Engineer: The target is magnesium-dependent phosphatase-1 from a Thermoproteota archaeon: MPTLLVALDADGTIWSHKDISSCQPPFRKLAEDTLVDSKGNVVRLYPGVRELLRRLKSAGILIALVTWNRPEPVMEALRKLEILEYFDYIKAEPHPRKHEMILSLLEEAGLEVSPDHIVYVDDRDIHLKDILGRVGQVDFVYMWRDVKSHGELLAYILRRASALCGHPRLSR

The starting design is a 74-residue minibinder: EKKIERIDKPTSYAIETYYRVDGKVYRQKKDKKTGKVFKPRKLKNPKIFLKLAKKYPKREITPEEFEKFKEELK

Co-folded model of the target and the binder:
């Protein structure tokens, strides 16, 4: 059975804050989808992210978080937003080399995936050149440009998964 | 009688417990910081167990231990 791996960025992709490493833990939960740090910085999960994660898990699609951040604030946010369990793999490292993070997770997990079976989702394309050069021709989804919501992202990913399982009908 | 096999894989944030029984593979995560045990997940590709067995010790477990895990799958 072919494996599909979705590699999600964190800041600006799953939650609204642009740099969670600049936050000062501990976070306090203001609402189901909203955290605040000790300085008043707000981290809000985007609408539709919980459903995205739930639906991908239900479909047997592997989910990785791949983020240029210190691990401490990322892990606390995932725990307090109660979404940690959805991620099969987490790479939160304080450096920009996402291609190294992706290669490392594939090796650690023992995954043999074609690069085009990796859906890489990021609201910025600054890592894309290195990923294309070092990981391979991944399926990059430019968050807020190629898709405008997590519902659209989900629909795209499910079409990709369907294409792997039988007689695919590509819409684009 | 069929074997029930287990692998424990530590990661930086969790201990991942993998079970193989009847060709099916399940994974349960435990948060190392909080001790919270998450609901187990049946893995779509059971071959991952064979790959993990090359890196991590594989153990046979009792039906009693596996029954507790099965209740958590429901």
């Amino acid at each position: 059975m072919p494996t599909l791996l979705v590699a999600l960025d964190a800041d600006g992709t799953i939650w609204s804050h642009k740099d969670i490493s600049s936050c000062q833990p501990p976070f306090r939960k203001l609402a189901e989808d909203t955290l605040v740090d000790s300085k008043g910085n707000v981290v809000r999960l985007y609408p539709g992210v919980r459903e995205l994660l739930r639906r991908l898990k239900s479909a047997g699609i592997l989910i990785a978080l791949v983020t240029w951040n210190r691990p401490e604030p990322v892990m606390e946010a995932l725990r307090k937003l109660e979404i940690l369990e959805y991620f099969d793999y987490i790479k939160a490292e304080p450096h920009p080399r996402k291609h190294e993070m992706i290669l490392s997770l594939l090796e650690e997990a023992g995954l043999e995936v074609s690069p085009d079976h990796i859906v890489y989702v990021d609201d910025r394309d600054i890592h894309l050149k290195d990923i294309l050069g070092r990981v391979g021709q991944v399926d990059f989804v430019y968050m807020w440009r190629d898709v405008k919501s997590h519902g659209e992202l989900l629909a795209y990913i499910l079409r990709r998964a369907s294409a792997l399982c039988g007689h695919p009908r590509l819409s684009r | 009688e069929k074997k029930i096999e287990r692998i424990d894989k530590p990661t930086s944030y969790a201990i991942e417990t993998y079970y193989r029984v009847d060709g099916k593979v399940y994974r349960q995560k435990k948060d190392k910081k909080t001790g919270k045990v998450f609901k187990p997940r049946k893995l779509k590709n059971p071959k991952i167990f064979l790959k993990l067995a090359k890196k991590y010790p594989k153990r046979e477990i009792t039906p009693e231990e596996f029954e507790k895990f099965k209740e958590e799958l429901k």

What is the site like?

Analyst: It mixes hydrophobic target residues, including L62, M75, L84 and I90, with charged ones such as K57, R79, D88 and E107. The starting binder has no reliable pose. All structures and binding changes here are computed, not measured.

Engineer: What does R27F+R41I do, in the binder's third strand and a loop?

Analyst: The calculation disfavors it. Two arginines become hydrophobic, but neither design docks convincingly, so contacts offer no explanation.

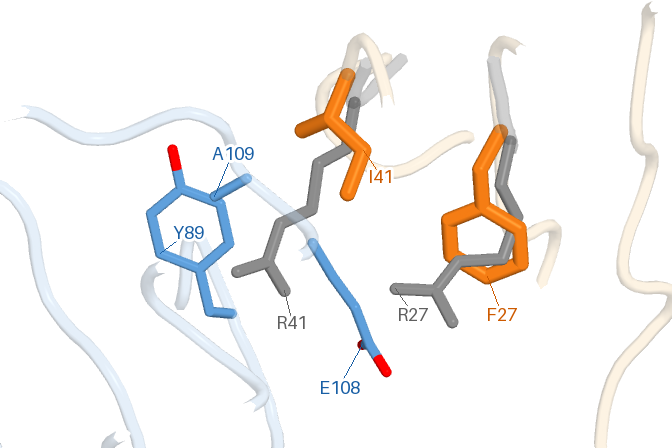
R27F and R41I near target Y89, E108 and A109, with old side chains gray, new ones orange and target residues blue. Here and below, any dashes link polar atoms that lie close in one sampled model; the text counts only contacts that most of the models share.

Engineer: And D31Y+T34Y+K51R, in strand 3, a loop and helix 1?

Analyst: Predicted binding is weaker. Even with two added aromatic rings, the pose remains uncertain.

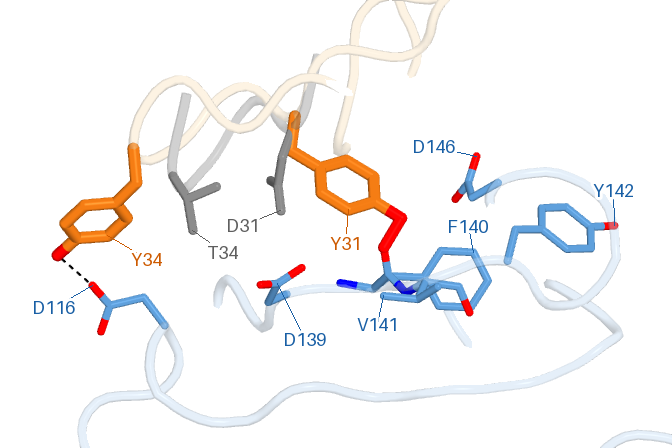
D31Y and T34Y near target D139, F140 and Y142.

Engineer: What about D31L+R41K?

Analyst: Predicted affinity falls. This mutant removes an acid and exchanges one base for another, again without a dependable pose. The start remains the running best.

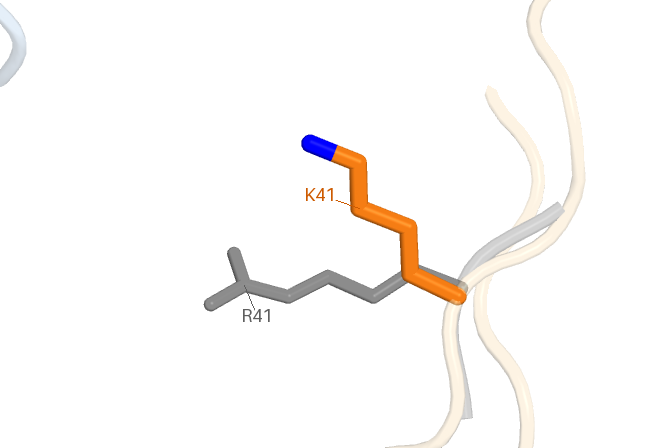
Close-up of R41K on the binder.

Engineer: What happens with K44D, a charge reversal in a loop?

Analyst: It is favored by the calculation and becomes the running best. A pose emerges, although D44 only grazes target G60, too little contact to explain the gain.

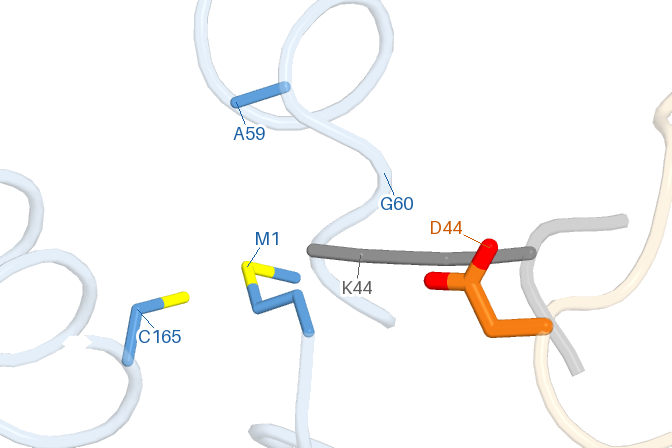
K44D near target M1, A59 and G60.

Engineer: How about K29R+F38I, in strands 3 and 4?

Analyst: Predicted affinity rises, so both edits carry forward. R29 keeps the lysine's packing on target D88 and hydrogen bond to the F87 backbone, but loses the bond to the D88 backbone. I38, like the phenylalanine, rests against target L84 and E85.

Elsewhere, binder D44 gains a hydrogen bond to target T3, and binder N45 one to the G110 backbone. Binder R27 loses its salt bridge and packing with target D88, and binder K9 its bond to the E108 backbone. Neither edit can be credited alone.

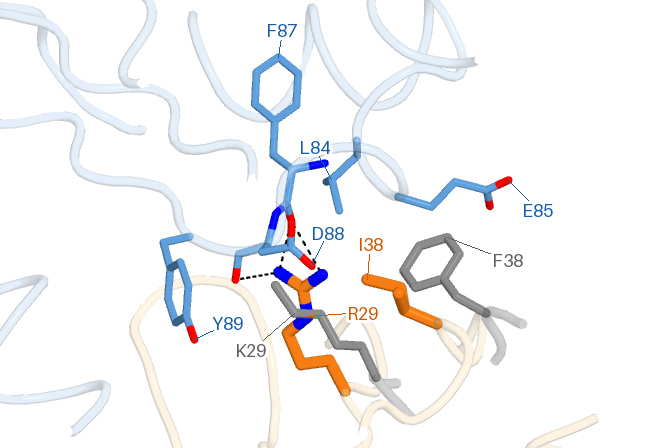
K29R and F38I near target L84, E85, F87 and D88.

Engineer: What does Y13M+E72S give?

Analyst: Much weaker predicted binding, and no reliable pose. Y13, in a loop, had lain against target M75 and I90, while binder E72 in helix 2 had no lasting contact. That suggests the lost ring matters here, though the edits aren't separated.

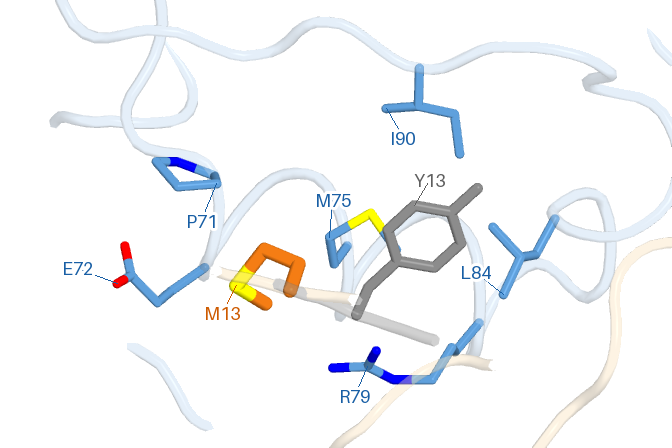
Y13M near target M75, L84 and I90.

Engineer: And Y13T+R27W+I38K?

Analyst: The calculation strongly disfavors it, and the docking becomes uncertain. Threonine offers less surface to target M75 and I90, tryptophan replaces an arginine bonded to the target's D88 backbone, and lysine puts charge where isoleucine met target L84. Any could contribute.

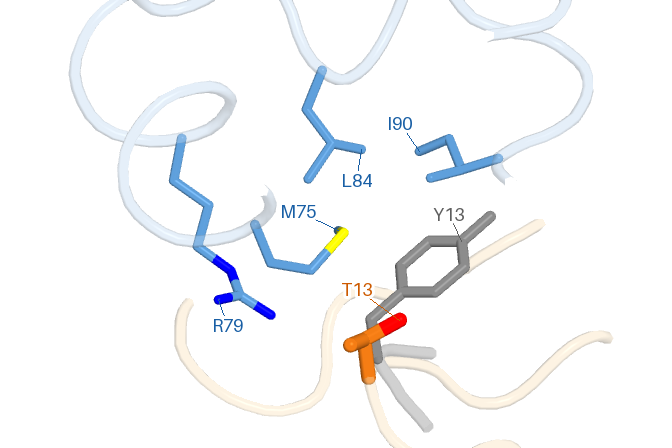
Y13T near target M75, L84 and I90.

Engineer: How does K36R+R41M+I48Q fare?

Analyst: Predicted affinity falls sharply, leaving no trustworthy pose. K36 in strand 4 had a salt bridge with target E85, while R41 and the helix 1 residue I48 only brushed the target. Arginine preserves the charge at 36, so the contacts don't readily explain this.

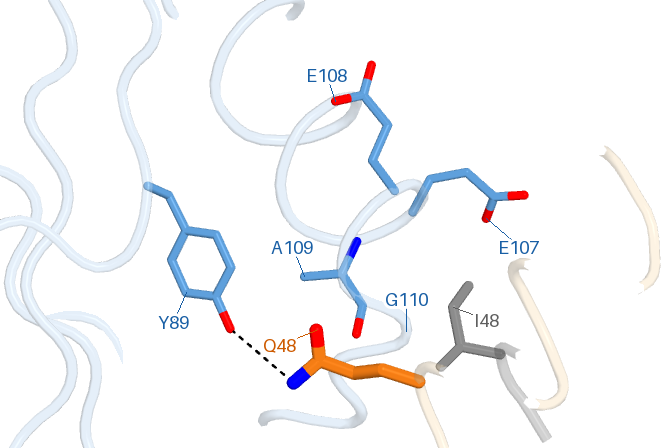
I48Q near target E107, E108, A109 and G110.

Engineer: What about Y13M+N45L?

Analyst: Predicted binding is far weaker, with no settled pose. Besides removing the ring from target M75 and I90, this replaces the loop asparagine bonded to the target's G110 backbone. A leucine side chain cannot hydrogen-bond.

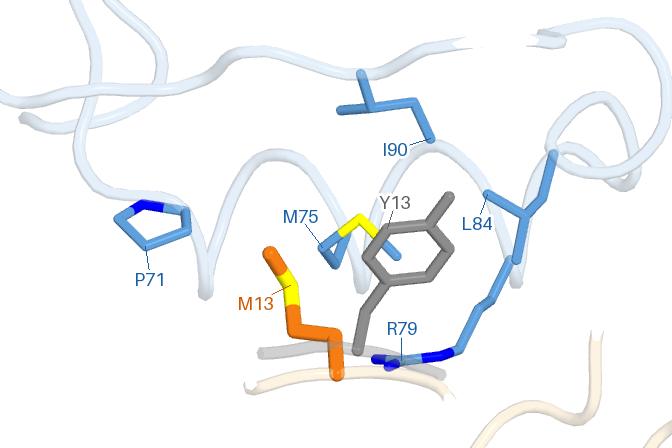
Y13M near target P71, M75 and I90.

Engineer: And Y13M+A14F+D44K?

Analyst: The calculation favors it, making it the running best. M13 covers target M75 and I90 as the tyrosine did. F14, in strand 2, reaches target M75, L84 and I90, where alanine had no steady contact. The restored K44 trades aspartate's hydrogen bond to target T3 for one to the G60 backbone, and packs against T3 and L62.

Binder K36 loses its bridge to target E85, and binder D31 its packing on R79. Since both earlier Y13M mutants lost their pose, F14 may compensate by filling out the hydrophobic patch, but K44 could also help.

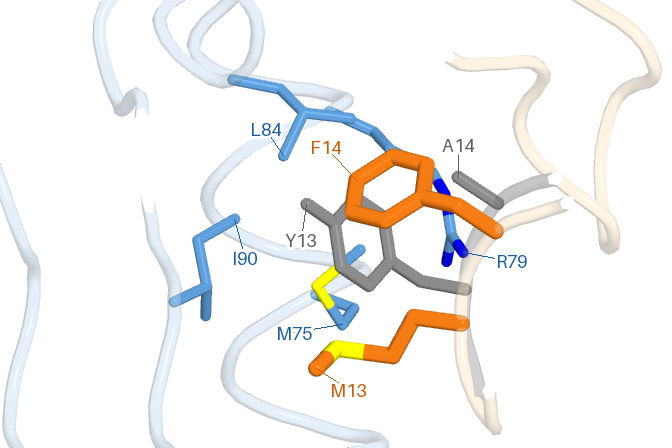
Y13M and A14F near target M75, L84 and I90.

Engineer: What comes of D31K+N45T?

Analyst: A large fall in predicted affinity, with the pose now in doubt. D31 had formed a salt bridge with target R79, which lysine would probably repel. The shorter threonine may also miss the target's G110 backbone.

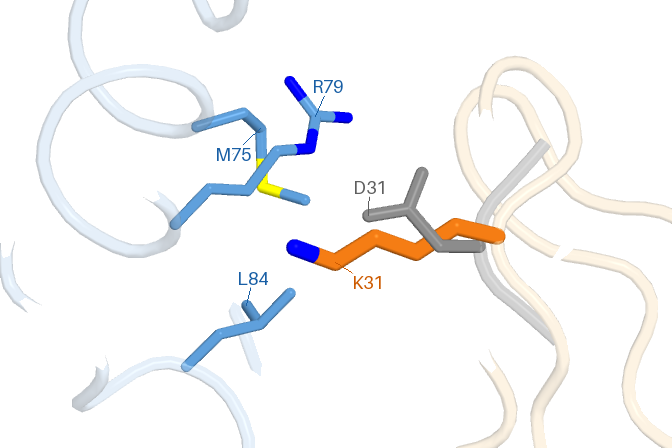
D31K near target M75, R79 and L84.

Engineer: How about M13S+D31Y+I48L?

Analyst: It is heavily disfavored by the calculation and lacks a credible pose. Serine is small and polar for target M75 and I90, and tyrosine cannot form a salt bridge with target R79. Leucine is a milder replacement for the isoleucine against target A109.

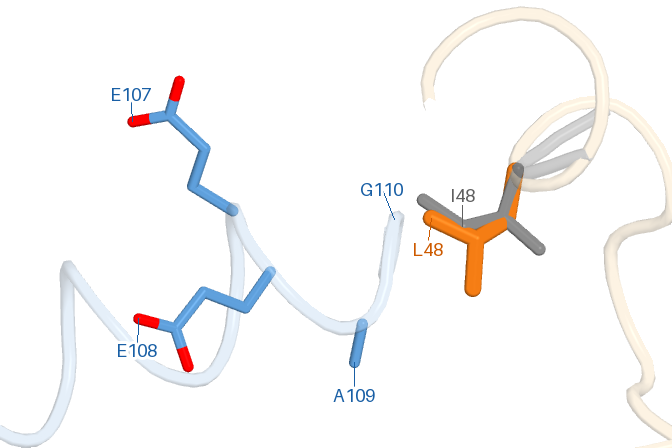
I48L near target E108, A109 and G110.

Engineer: And N45K+I48L+K51D?

Analyst: Predicted binding is weaker. L48 still packs against target A109, and K45 exchanges the G110 backbone bond for a salt bridge with target E112. K51 had both a salt bridge and a backbone hydrogen bond with target E107, whereas D51 makes no stable contact. The new bridge apparently doesn't repay those losses.

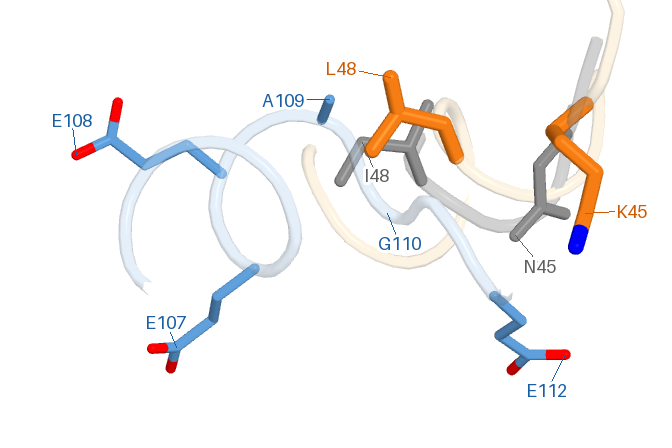
I48L and N45K near target A109, G110 and E112.

Engineer: What does F14M+K33R+T34A do?

Analyst: Predicted affinity drops steeply. M14 keeps target L84 but loses M75 and I90. In the loop, R33 only skims target R79 and E72, where lysine packed on R79, while A34 now packs there more than threonine did. Losing the broad ring is a plausible cause.

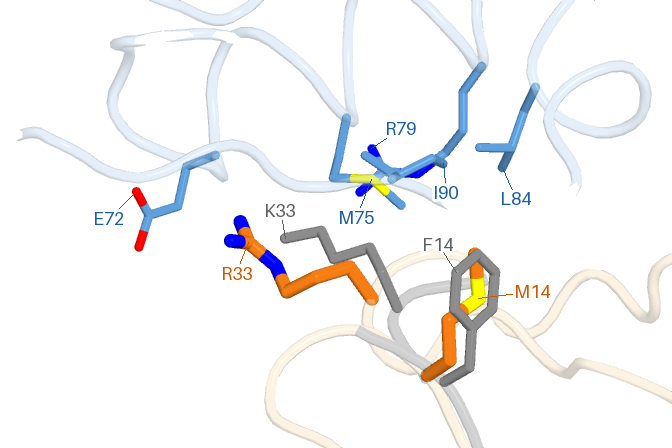
F14M and K33R near target M75, R79, L84 and I90.

Engineer: What about K44E+I48A?

Analyst: The calculation disfavors it by a wide margin. E44 packs and hydrogen-bonds with target T3 but gives up L62 and the G60 backbone. A48 hardly reaches target A109, and binder K51 loses its bond to the E107 backbone. Because an acid at 44 was favored earlier, charge alone is an unlikely explanation, and the lost packing may matter.

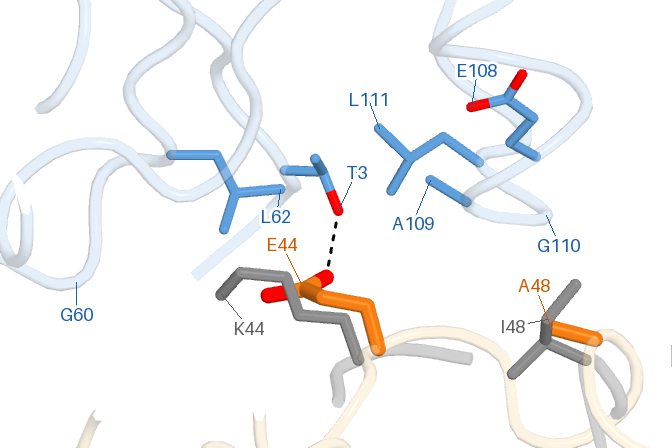
K44E and I48A near target T3, G60, L62 and A109.

Engineer: And M13Y+I38F, restoring two original residues?

Analyst: Predicted binding weakens. Y13 adds target P71 to M75 and I90, but binder F14 loses those latter two, suggesting the neighboring rings compete. F38 keeps target E85 and loses L84. New polar contacts from binder K9, R27 and K51 seem not to compensate, and R27 also loses its bond to the target's D88 backbone.

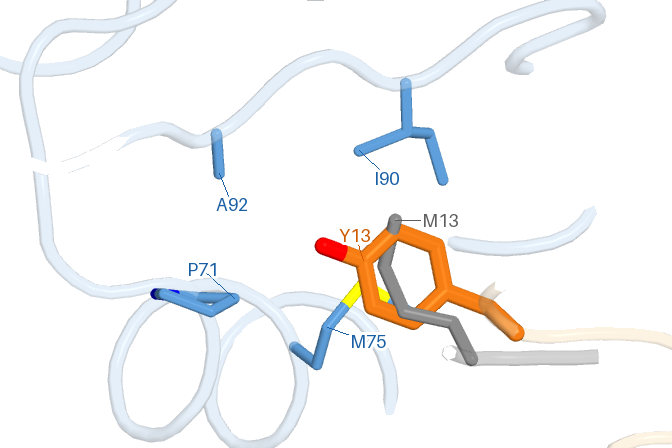
M13Y near target P71, M75 and I90.

Engineer: How does I4R+R41E+L50E fare?

Analyst: Predicted affinity rises, giving a new running best. R41 formed a salt bridge with target D88 but sat near the like-charged K57. E41 reverses this, pairing with K57 while lying near D88. Positions 4 and 50 make no steady target contact before or after, and binder I38 loses target L84. The K57 pairing may be the better one, but nothing isolates it.

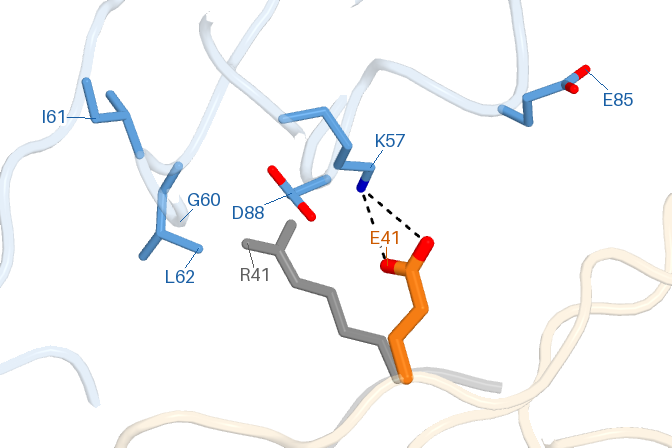
R41E near target K57, E85 and D88.

Engineer: Which design is best overall?

Analyst: That one, with a confident modelled interface and much stronger predicted binding than the start. It carries I4R+Y13M+A14F+K29R+F38I+R41E+L50E: EKKRERIDKPTSMFIETYYRVDGKVYRQRKDKKTGKVIKPEKLKNPKIFEKLAKKYPKREITPEEFEKFKEELK

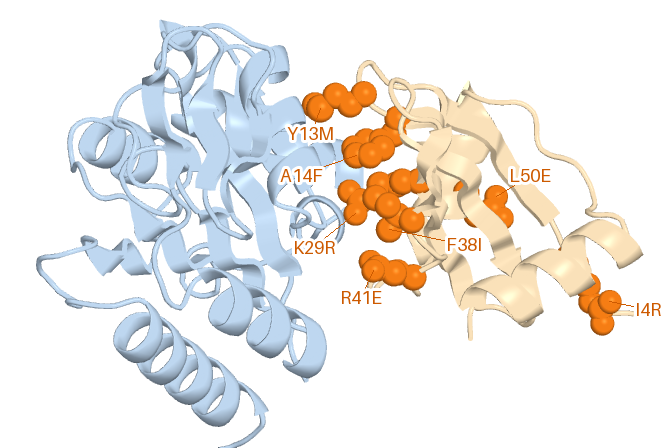
The final complex, with the target pale blue, the binder pale orange and side chains that differ from the start as orange spheres.

Engineer: So what does this target want from a binder?

Analyst: The predictions favor hydrophobic cover for target M75, L84 and I90, from a flexible methionine at binder position 13 beside a phenylalanine at 14. Around that, they favor complementary charges, with binder D31, E41 and K51 meeting target R79, K57 and E107 respectively.

The target's backbone offers hydrogen bonds at F87 and D88 for the arginines at binder 27 and 29, at G60 for binder K44, and at G110 for binder N45. Binder K33, I38, K44 and I48 supply packing against target R79, E85, L62 and A109, in that order.

The predictions argue against small polar residues at 13, a second ring there beside F14, losing the ring at 14 or the acid at 31, shrinking 48, and an acid at 51. Each of those warnings comes from mutants with several edits, so each remains an inference.